A nanobody against the helical face of an antibiotic biosynthesis monooxygenase

A methionine, with its flexible, nonpolar side chain, lay among the helices that formed this binding site, in the company of leucines, valines and charged residues. The target was an antibiotic biosynthesis monooxygenase from unclassified Syntrophaceae, possibly a single domain of it, and the binder was a nanobody. All structures and binding outcomes were computed, with no measurement behind them.

Target sequence: MIRVMIERHCQPGKEKQLRDLLLELRSVGMRQHGYITGETLREAENPSVFMVISTWITLEAWKVWQTSRQRLVVEEMIDCLLTETREVRVFVEDSEA

Starting nanobody, numbered sequentially along the chain: QVKLEESGGGSVQAGGSLRLSCAASGHTSRLVALGWFRQVPGKEREGVARILAKFDITWYADSVRDRFTISQDNAKNTVYLQMNSLKLEDTAIYYCTLTVYNLDDDDGDYEVWGQGTQVTVSS

Modelled complex:
């Protein structure tokens, strides 16, 4: 299994719009092959910082989603609400499977 | 069938204002963008302003930022482009556009263009 962490810095005053688009993105992503779970977090002392953590069966399943038209369309809209480029980090489990 | 009804074009002196409207009907998608492109004769069409319906997310070309404002009336499926401080270079045919994004079907996206409305700015 892998975990994907995406950090986004929202423009002040646009947090509701970002949250709503992240829900749209989740609703499509959760139907993708290999999706396991996801959650959206806000930095406690800097609530304009959003963290989305998702878990996928394989790296290949994530890459199919990552480059999908559906994701790219919504991500383009989300990017209009950010102050900087989103940061994407992909982690594998440190364990024997 | 998706239909666009455009209005509000015309002639105005430089520094003046015009308001364009575009009413859309016949679409059912939650993710819909409406906006305007414009075309000066002999040049490529360029995007002017767009709004993602329901989310109130707007985009503006740099050349019109702070002079043009796009807004919407979701109850009437209508978008408005308020054009202030008009310049000679704003003279063009303005096309209302609607883009429907169907995230459930890769081939379900489509784009509709209005017939265009002339905006003429004179000195």
């Amino acid at each position: 299994m892998i975990r994907v962490m995406i950090e986004r810095h929202c423009q002040p005053g646009k947090e509701k719009q970002l949250r709503d688009l992240l829900l749209e993105l989740r609703s499509v992503g959760m139907r993708q092959h290999g999706y396991i779970t996801g959650e959206t977090l806000r930095e406690a002392e800097n609530p304009s910082v959003f963290m989305v953590i998702s878990t996928w069966i394989t790296l290949e399943a994530w890459k199919v989603w990552q480059t999908s038209r559906q994701r790219l369309v919504v991500e383009e809209m989300i990017d209009c609400l950010l102050t900087e480029t989103r940061e994407v980090r992909v982690f594998v489990e440190d364990s024997e499977a | 069938q998706v239909k666009l009804e455009e209005s509000g074009g015309g002639s105005v002196q430089a520094g003046g204002s015009l308001r364009l409207s575009c009413a859309a009907s016949g679409h059912t998608s939650r993710l819909v963008a409406l906006g305007w492109f414009r075309q000066v004769p002999g040049k490529e069409r360029e995007g002017v302003a767009r709004i993602l319906a329901k989310f109130d997310i707007t985009w503006y070309a740099d050349s019109v930022r702070d002079r043009f404002t796009i807004s919407q009336d979701n109850a009437k499926n209508t978008v408005y482009l308020q054009m202030n401080s008009l310049k000679l270079e704003d003279t063009a045919i303005y096309y209302c556009t609607l883009t429907v994004y169907n995230l459930d079907d890769d081939d379900g996206d489509y784009e509709v263009w209005g017939q265009g409305t002339q905006v003429t700015v004179s000195s």

The methionine was the target's M77, and the binder's L31 (CDR1), L52 (CDR2) and Y101 (CDR3) all rested on it. In CDR2, F55 and I57 covered the target's L21 and its neighbours, while L103 in CDR3 lay against V28, Q70 and V74. Salt bridges joined the binder's R30 to E24, D104 to R31, and D106 and D109 to R69. Each candidate was made from, and compared with, the parent sequence, meaning the best design up to that point.

Put simply, F55L in CDR2 was predicted to loosen the binder's hold. The phenylalanine had lain across the target's D20, L21 and E24, whereas the leucine candidate could not be placed with confidence. A broad, flat ring probably covered this stretch better than a smaller, branched side chain.

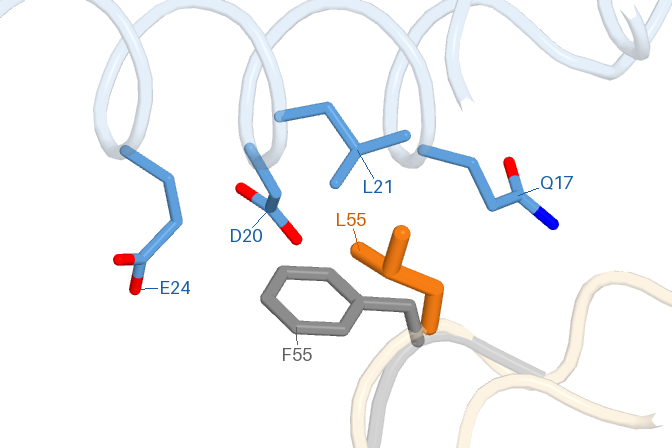
F55L laid onto the earlier pose near the target's Q17, D20, L21 and E24, with the old side chain gray, the new one orange and target residues blue. Here and below, any dashes link polar atoms that lie close in one sampled model; the text goes by what most predictions agree on, which may be fewer bonds.

For the Y101Q candidate, the modelled interface was weaker. This CDR3 tyrosine had rested on the target's V73 and M77, and with glutamine no reliable pose emerged. A polar amide was presumably poor company for these nonpolar side chains.

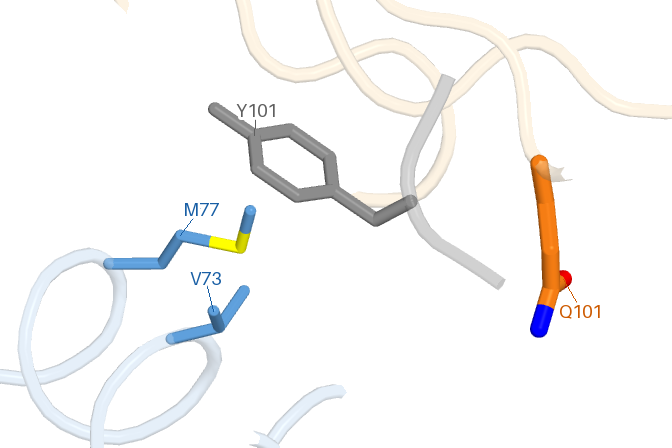
Y101Q laid onto the earlier pose beside the target's V73 and M77.

The model indicated that L31I in CDR1 weakened the interface. Leucine had touched the target's M77, while its isomer left the binding arrangement uncertain. Isoleucine branches closer to the backbone, so shape may have mattered as much as hydrophobicity.

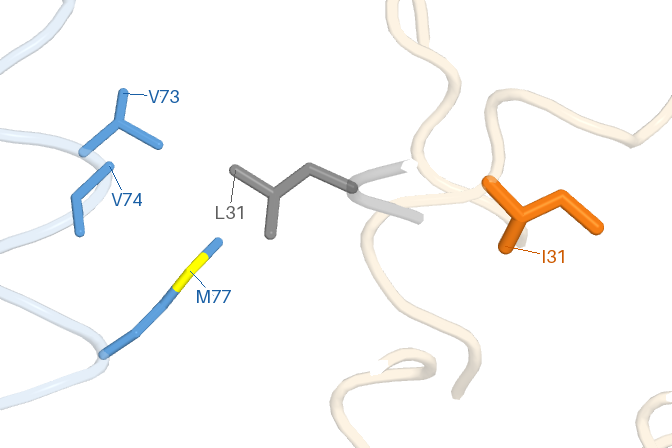
L31I laid onto the earlier pose near the target's V73, V74 and M77.

Predicted affinity after A33Y stood above that of the parent sequence. The CDR1 alanine had made no lasting contact, but tyrosine reached the target's M77, and the binder's L103 gained a contact with V73. Aromatic rings pair well with methionine, which plausibly explained the benefit. A33Y was carried forward.

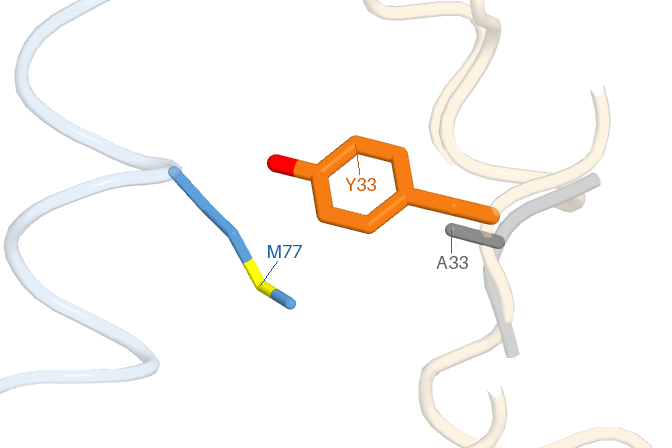
A33Y with the target's M77.

With L103Y in CDR3, the binder was expected to engage the target far less readily. Leucine had nestled against the target's V28, Q70 and V73, and the tyrosine candidate found no dependable pose. The ring may have been too bulky for that space.

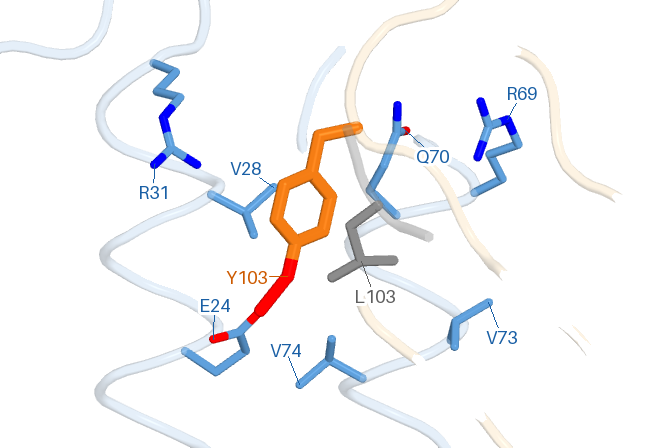
L103Y among the target's E24, V28, R31, R69, Q70, V73 and V74.

A53V in CDR2 made the binder stick more tightly in the prediction, and it joined the parent sequence. Neither alanine nor valine touched the target consistently, so the contacts did not explain the gain. An effect on the loop's own conformation was one possibility.

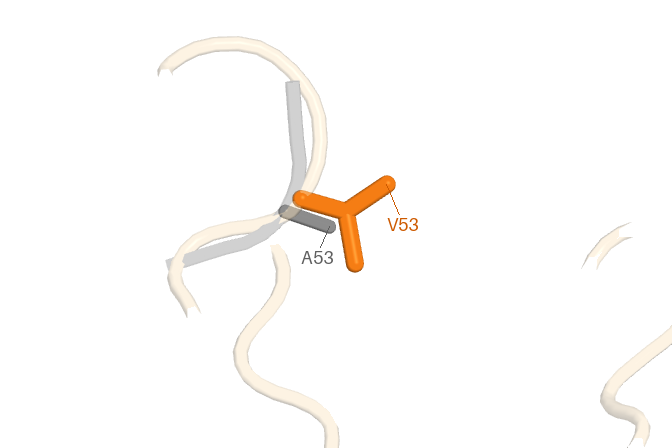
A53V, with no target residue close enough to be drawn.

For the Y33I candidate, computed binding was poorer. Isoleucine only grazed the target's M77, where the tyrosine had packed, and a new contact between the binder's W59 and the target's C80 did not compensate. The position appeared to need the reach of the ring.

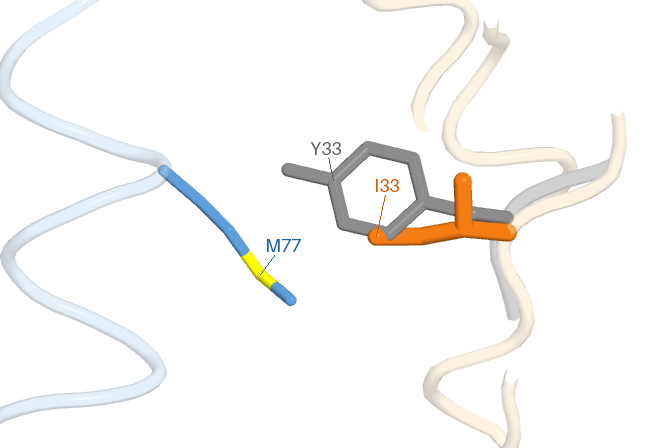
Y33I with the target's M77.

According to the model, L31V greatly weakened the interface. Valine kept the leucine's contact with the target's M77 and also touched E24, so the contacts alone did not account for the loss. Like isoleucine, however, valine branches at the beta carbon, which this CDR1 position seemed to tolerate badly.

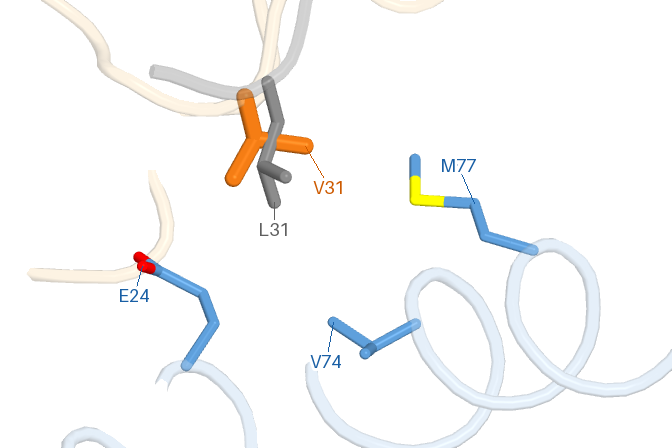
L31V near the target's E24, V74 and M77.

Computed affinity after F55Y fell below that of the parent sequence. Tyrosine preserved the packing on the target's D20 and L21 and added a hydrogen bond to E24. That bond may not have repaid the cost of stripping water from the hydroxyl and the carboxylate.

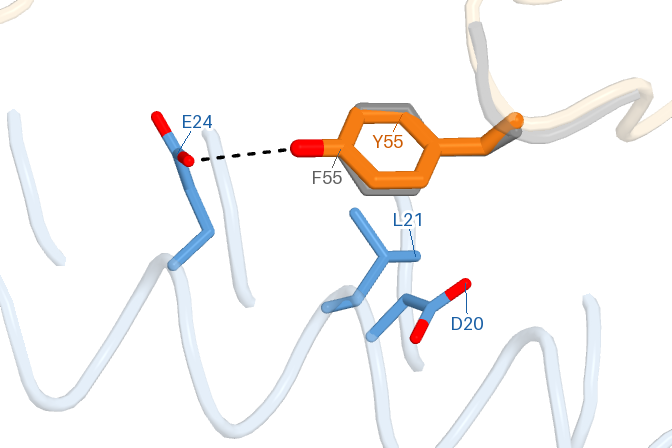
F55Y against the target's D20, L21 and E24.

Carrying Y33E, the binder was predicted to bind less readily. Glutamate lost the tyrosine's packing on the target's M77 and formed no stable contact in its place, as might be expected of a charged group offered to a nonpolar partner.

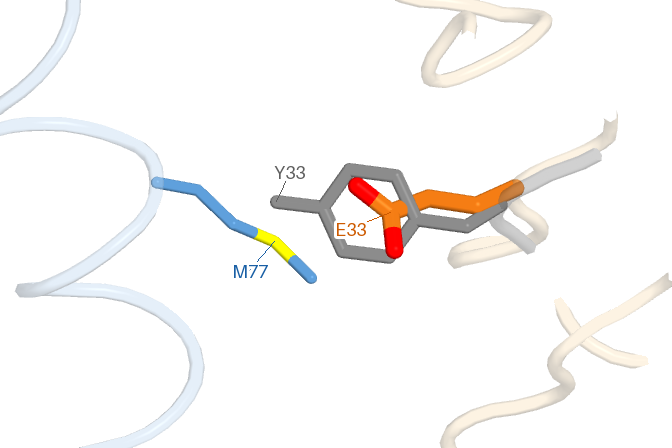
Y33E near the target's M77.

In plain terms, D107G in CDR3 left predicted binding about as before. Neither residue held a contact with the target, and the loss of a backbone hydrogen bond between the binder's D105 and the target's R69 had little apparent cost. The parent sequence was retained.

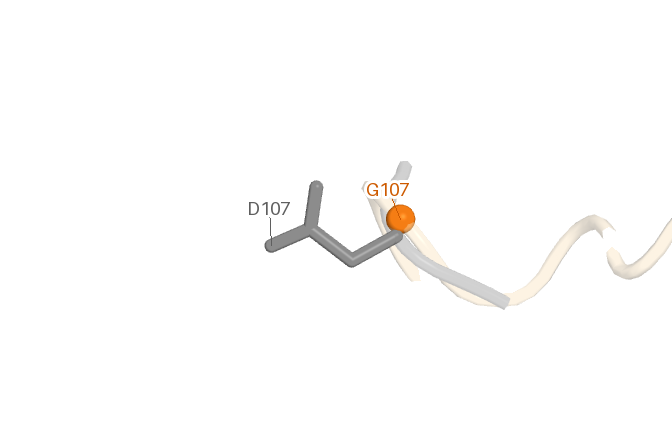
D107G, with no target residue near enough to be shown.

For the D104Y candidate, the modelled interface bound better. The CDR3 aspartate had formed a salt bridge with the target's R31. Tyrosine instead packed on S27, V28 and R31, hydrogen-bonded to E24 and S27, and made a backbone hydrogen bond with R31. This broader fit evidently outweighed losing that bridge, along with the binder's D106 salt bridge and D105 backbone hydrogen bond to the target's R69. D104Y was carried forward.

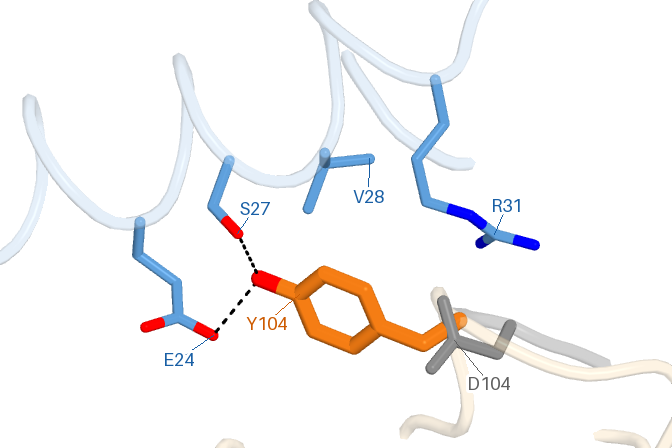
D104Y with the target's E24, S27, V28 and R31.

The calculation showed L103F weakening the interface severely. Phenylalanine kept the leucine's contacts with the target's V28, Q70 and V73 and added V74. However, the binder's N102 lost its backbone hydrogen bond to R69, and Y104 lost its hydrogen bond to E24 and its packing on S27. Together with L103Y, this suggested that a ring here crowded the surrounding loop.

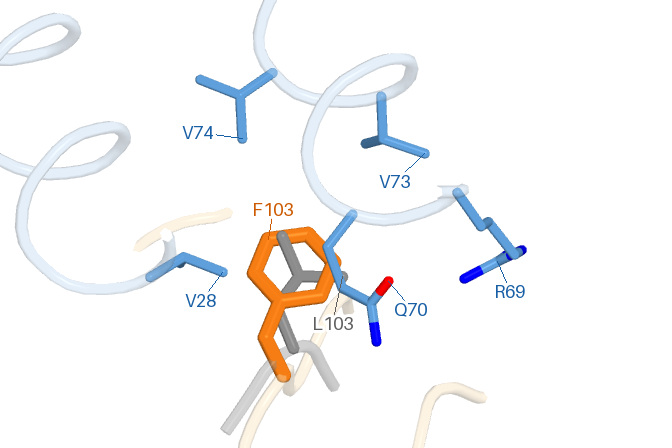
L103F among the target's V28, R69, Q70, V73 and V74.

Predicted affinity after D109E in CDR3 stood far below that of the parent sequence. The salt bridge to the target's R69 survived, but the binder's F55 came away from E24, and I57 left Q17 and L21 while gaining C80. Keeping the bridge with a longer side chain may have shifted the whole nanobody.

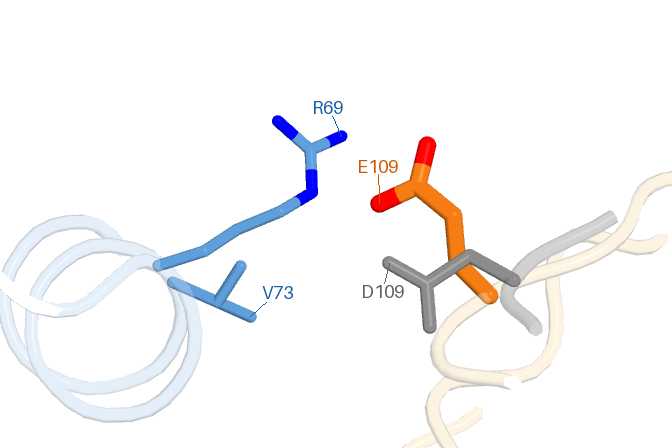
D109E beside the target's R69 and V73.

Bearing Y104W, the binder was computed to bind less readily. Tryptophan still packed on the target's S27, V28 and R31 but made none of the tyrosine's hydrogen bonds. The binder's L31 also parted from E24, and I57 from Q17. Aromatic bulk alone was apparently insufficient.

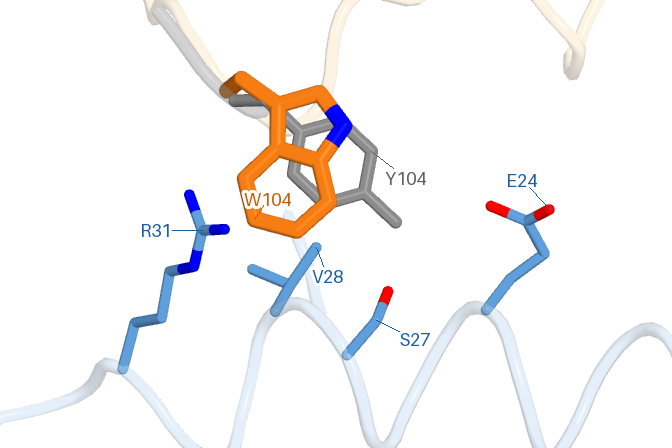
Y104W with the target's E24, S27, V28 and R31.

Simply stated, D107E left the predicted hold essentially unchanged, and it was not adopted. Glutamate, like aspartate and glycine at this position, had no regular partner on the target.

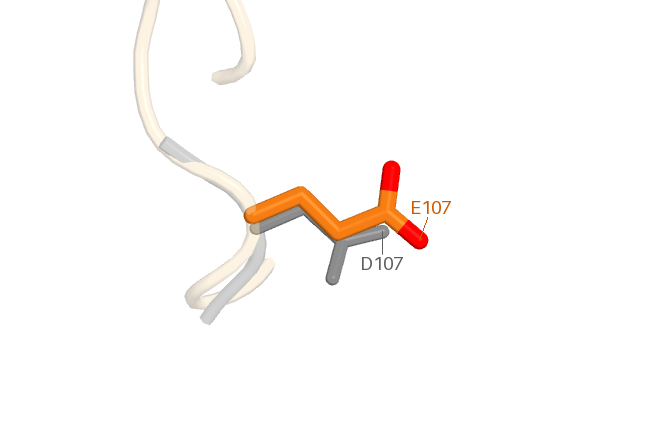
D107E, with no target residue within drawing range.

For the Y104Q candidate, the interface was predicted to bind worse. Glutamine merely brushed the target's V28 and R31 and reproduced none of the tyrosine's hydrogen bonds. The binder's L31, I57 and N102 also lost their links to E24, Q17 and R69, respectively. With aspartate and tryptophan also outdone, the position seemed to reward a ring and a hydroxyl together.

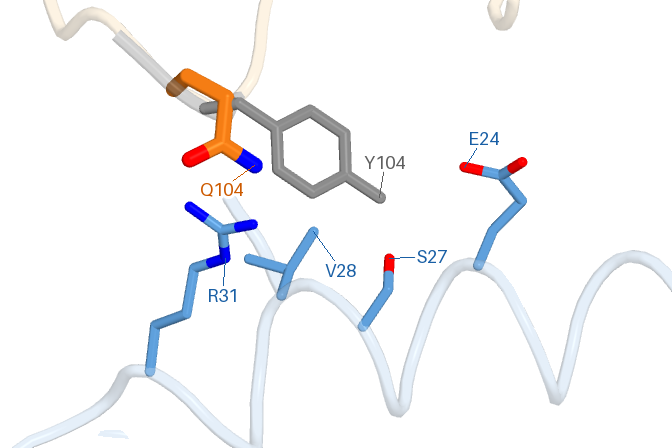
Y104Q near the target's E24, S27, V28 and R31.

The best design overall was A33Y/A53V/D104Y. It was predicted to bind far better than the starting nanobody, although its modelled interface was only moderately confident.

Final sequence: QVKLEESGGGSVQAGGSLRLSCAASGHTSRLVYLGWFRQVPGKEREGVARILVKFDITWYADSVRDRFTISQDNAKNTVYLQMNSLKLEDTAIYYCTLTVYNLYDDDGDYEVWGQGTQVTVSS

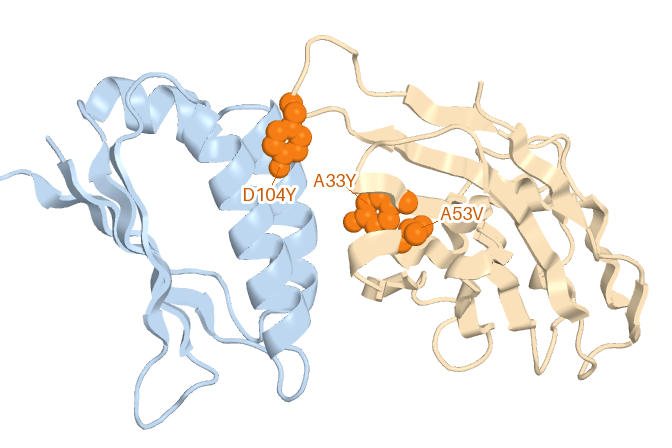
The final complex, with the target pale blue, the binder pale orange and the side chains that differ from the start shown as orange spheres.

The predictions favored a nonpolar and aromatic enclosure for the target's M77, built from the binder's L31, Y33, L52 and Y101. Near the target's L21 they favored phenylalanine at binder position 55, with I57 alongside, and against V28, Q70 and V73 they favored leucine at 103. Tyrosine at 104 combined packing on the target's S27, V28 and R31 with hydrogen bonds to E24 and S27. The short aspartate at 109 suited the target's R69, which also kept its backbone hydrogen bond with the binder's N102, and the binder's R30 remained paired with E24. Valine was preferred to alanine at 53 for no clear reason, while 107 accepted both replacements tried.

The predictions argued against beta-branching at binder position 31, losing the ring at 33, 55 or 101, adding a hydroxyl at 55, placing a ring at 103, exchanging the tyrosine at 104 for tryptophan or glutamine, and lengthening the acid at 109. Even conservative replacements could be costly, and an added contact was no guarantee of better predicted binding.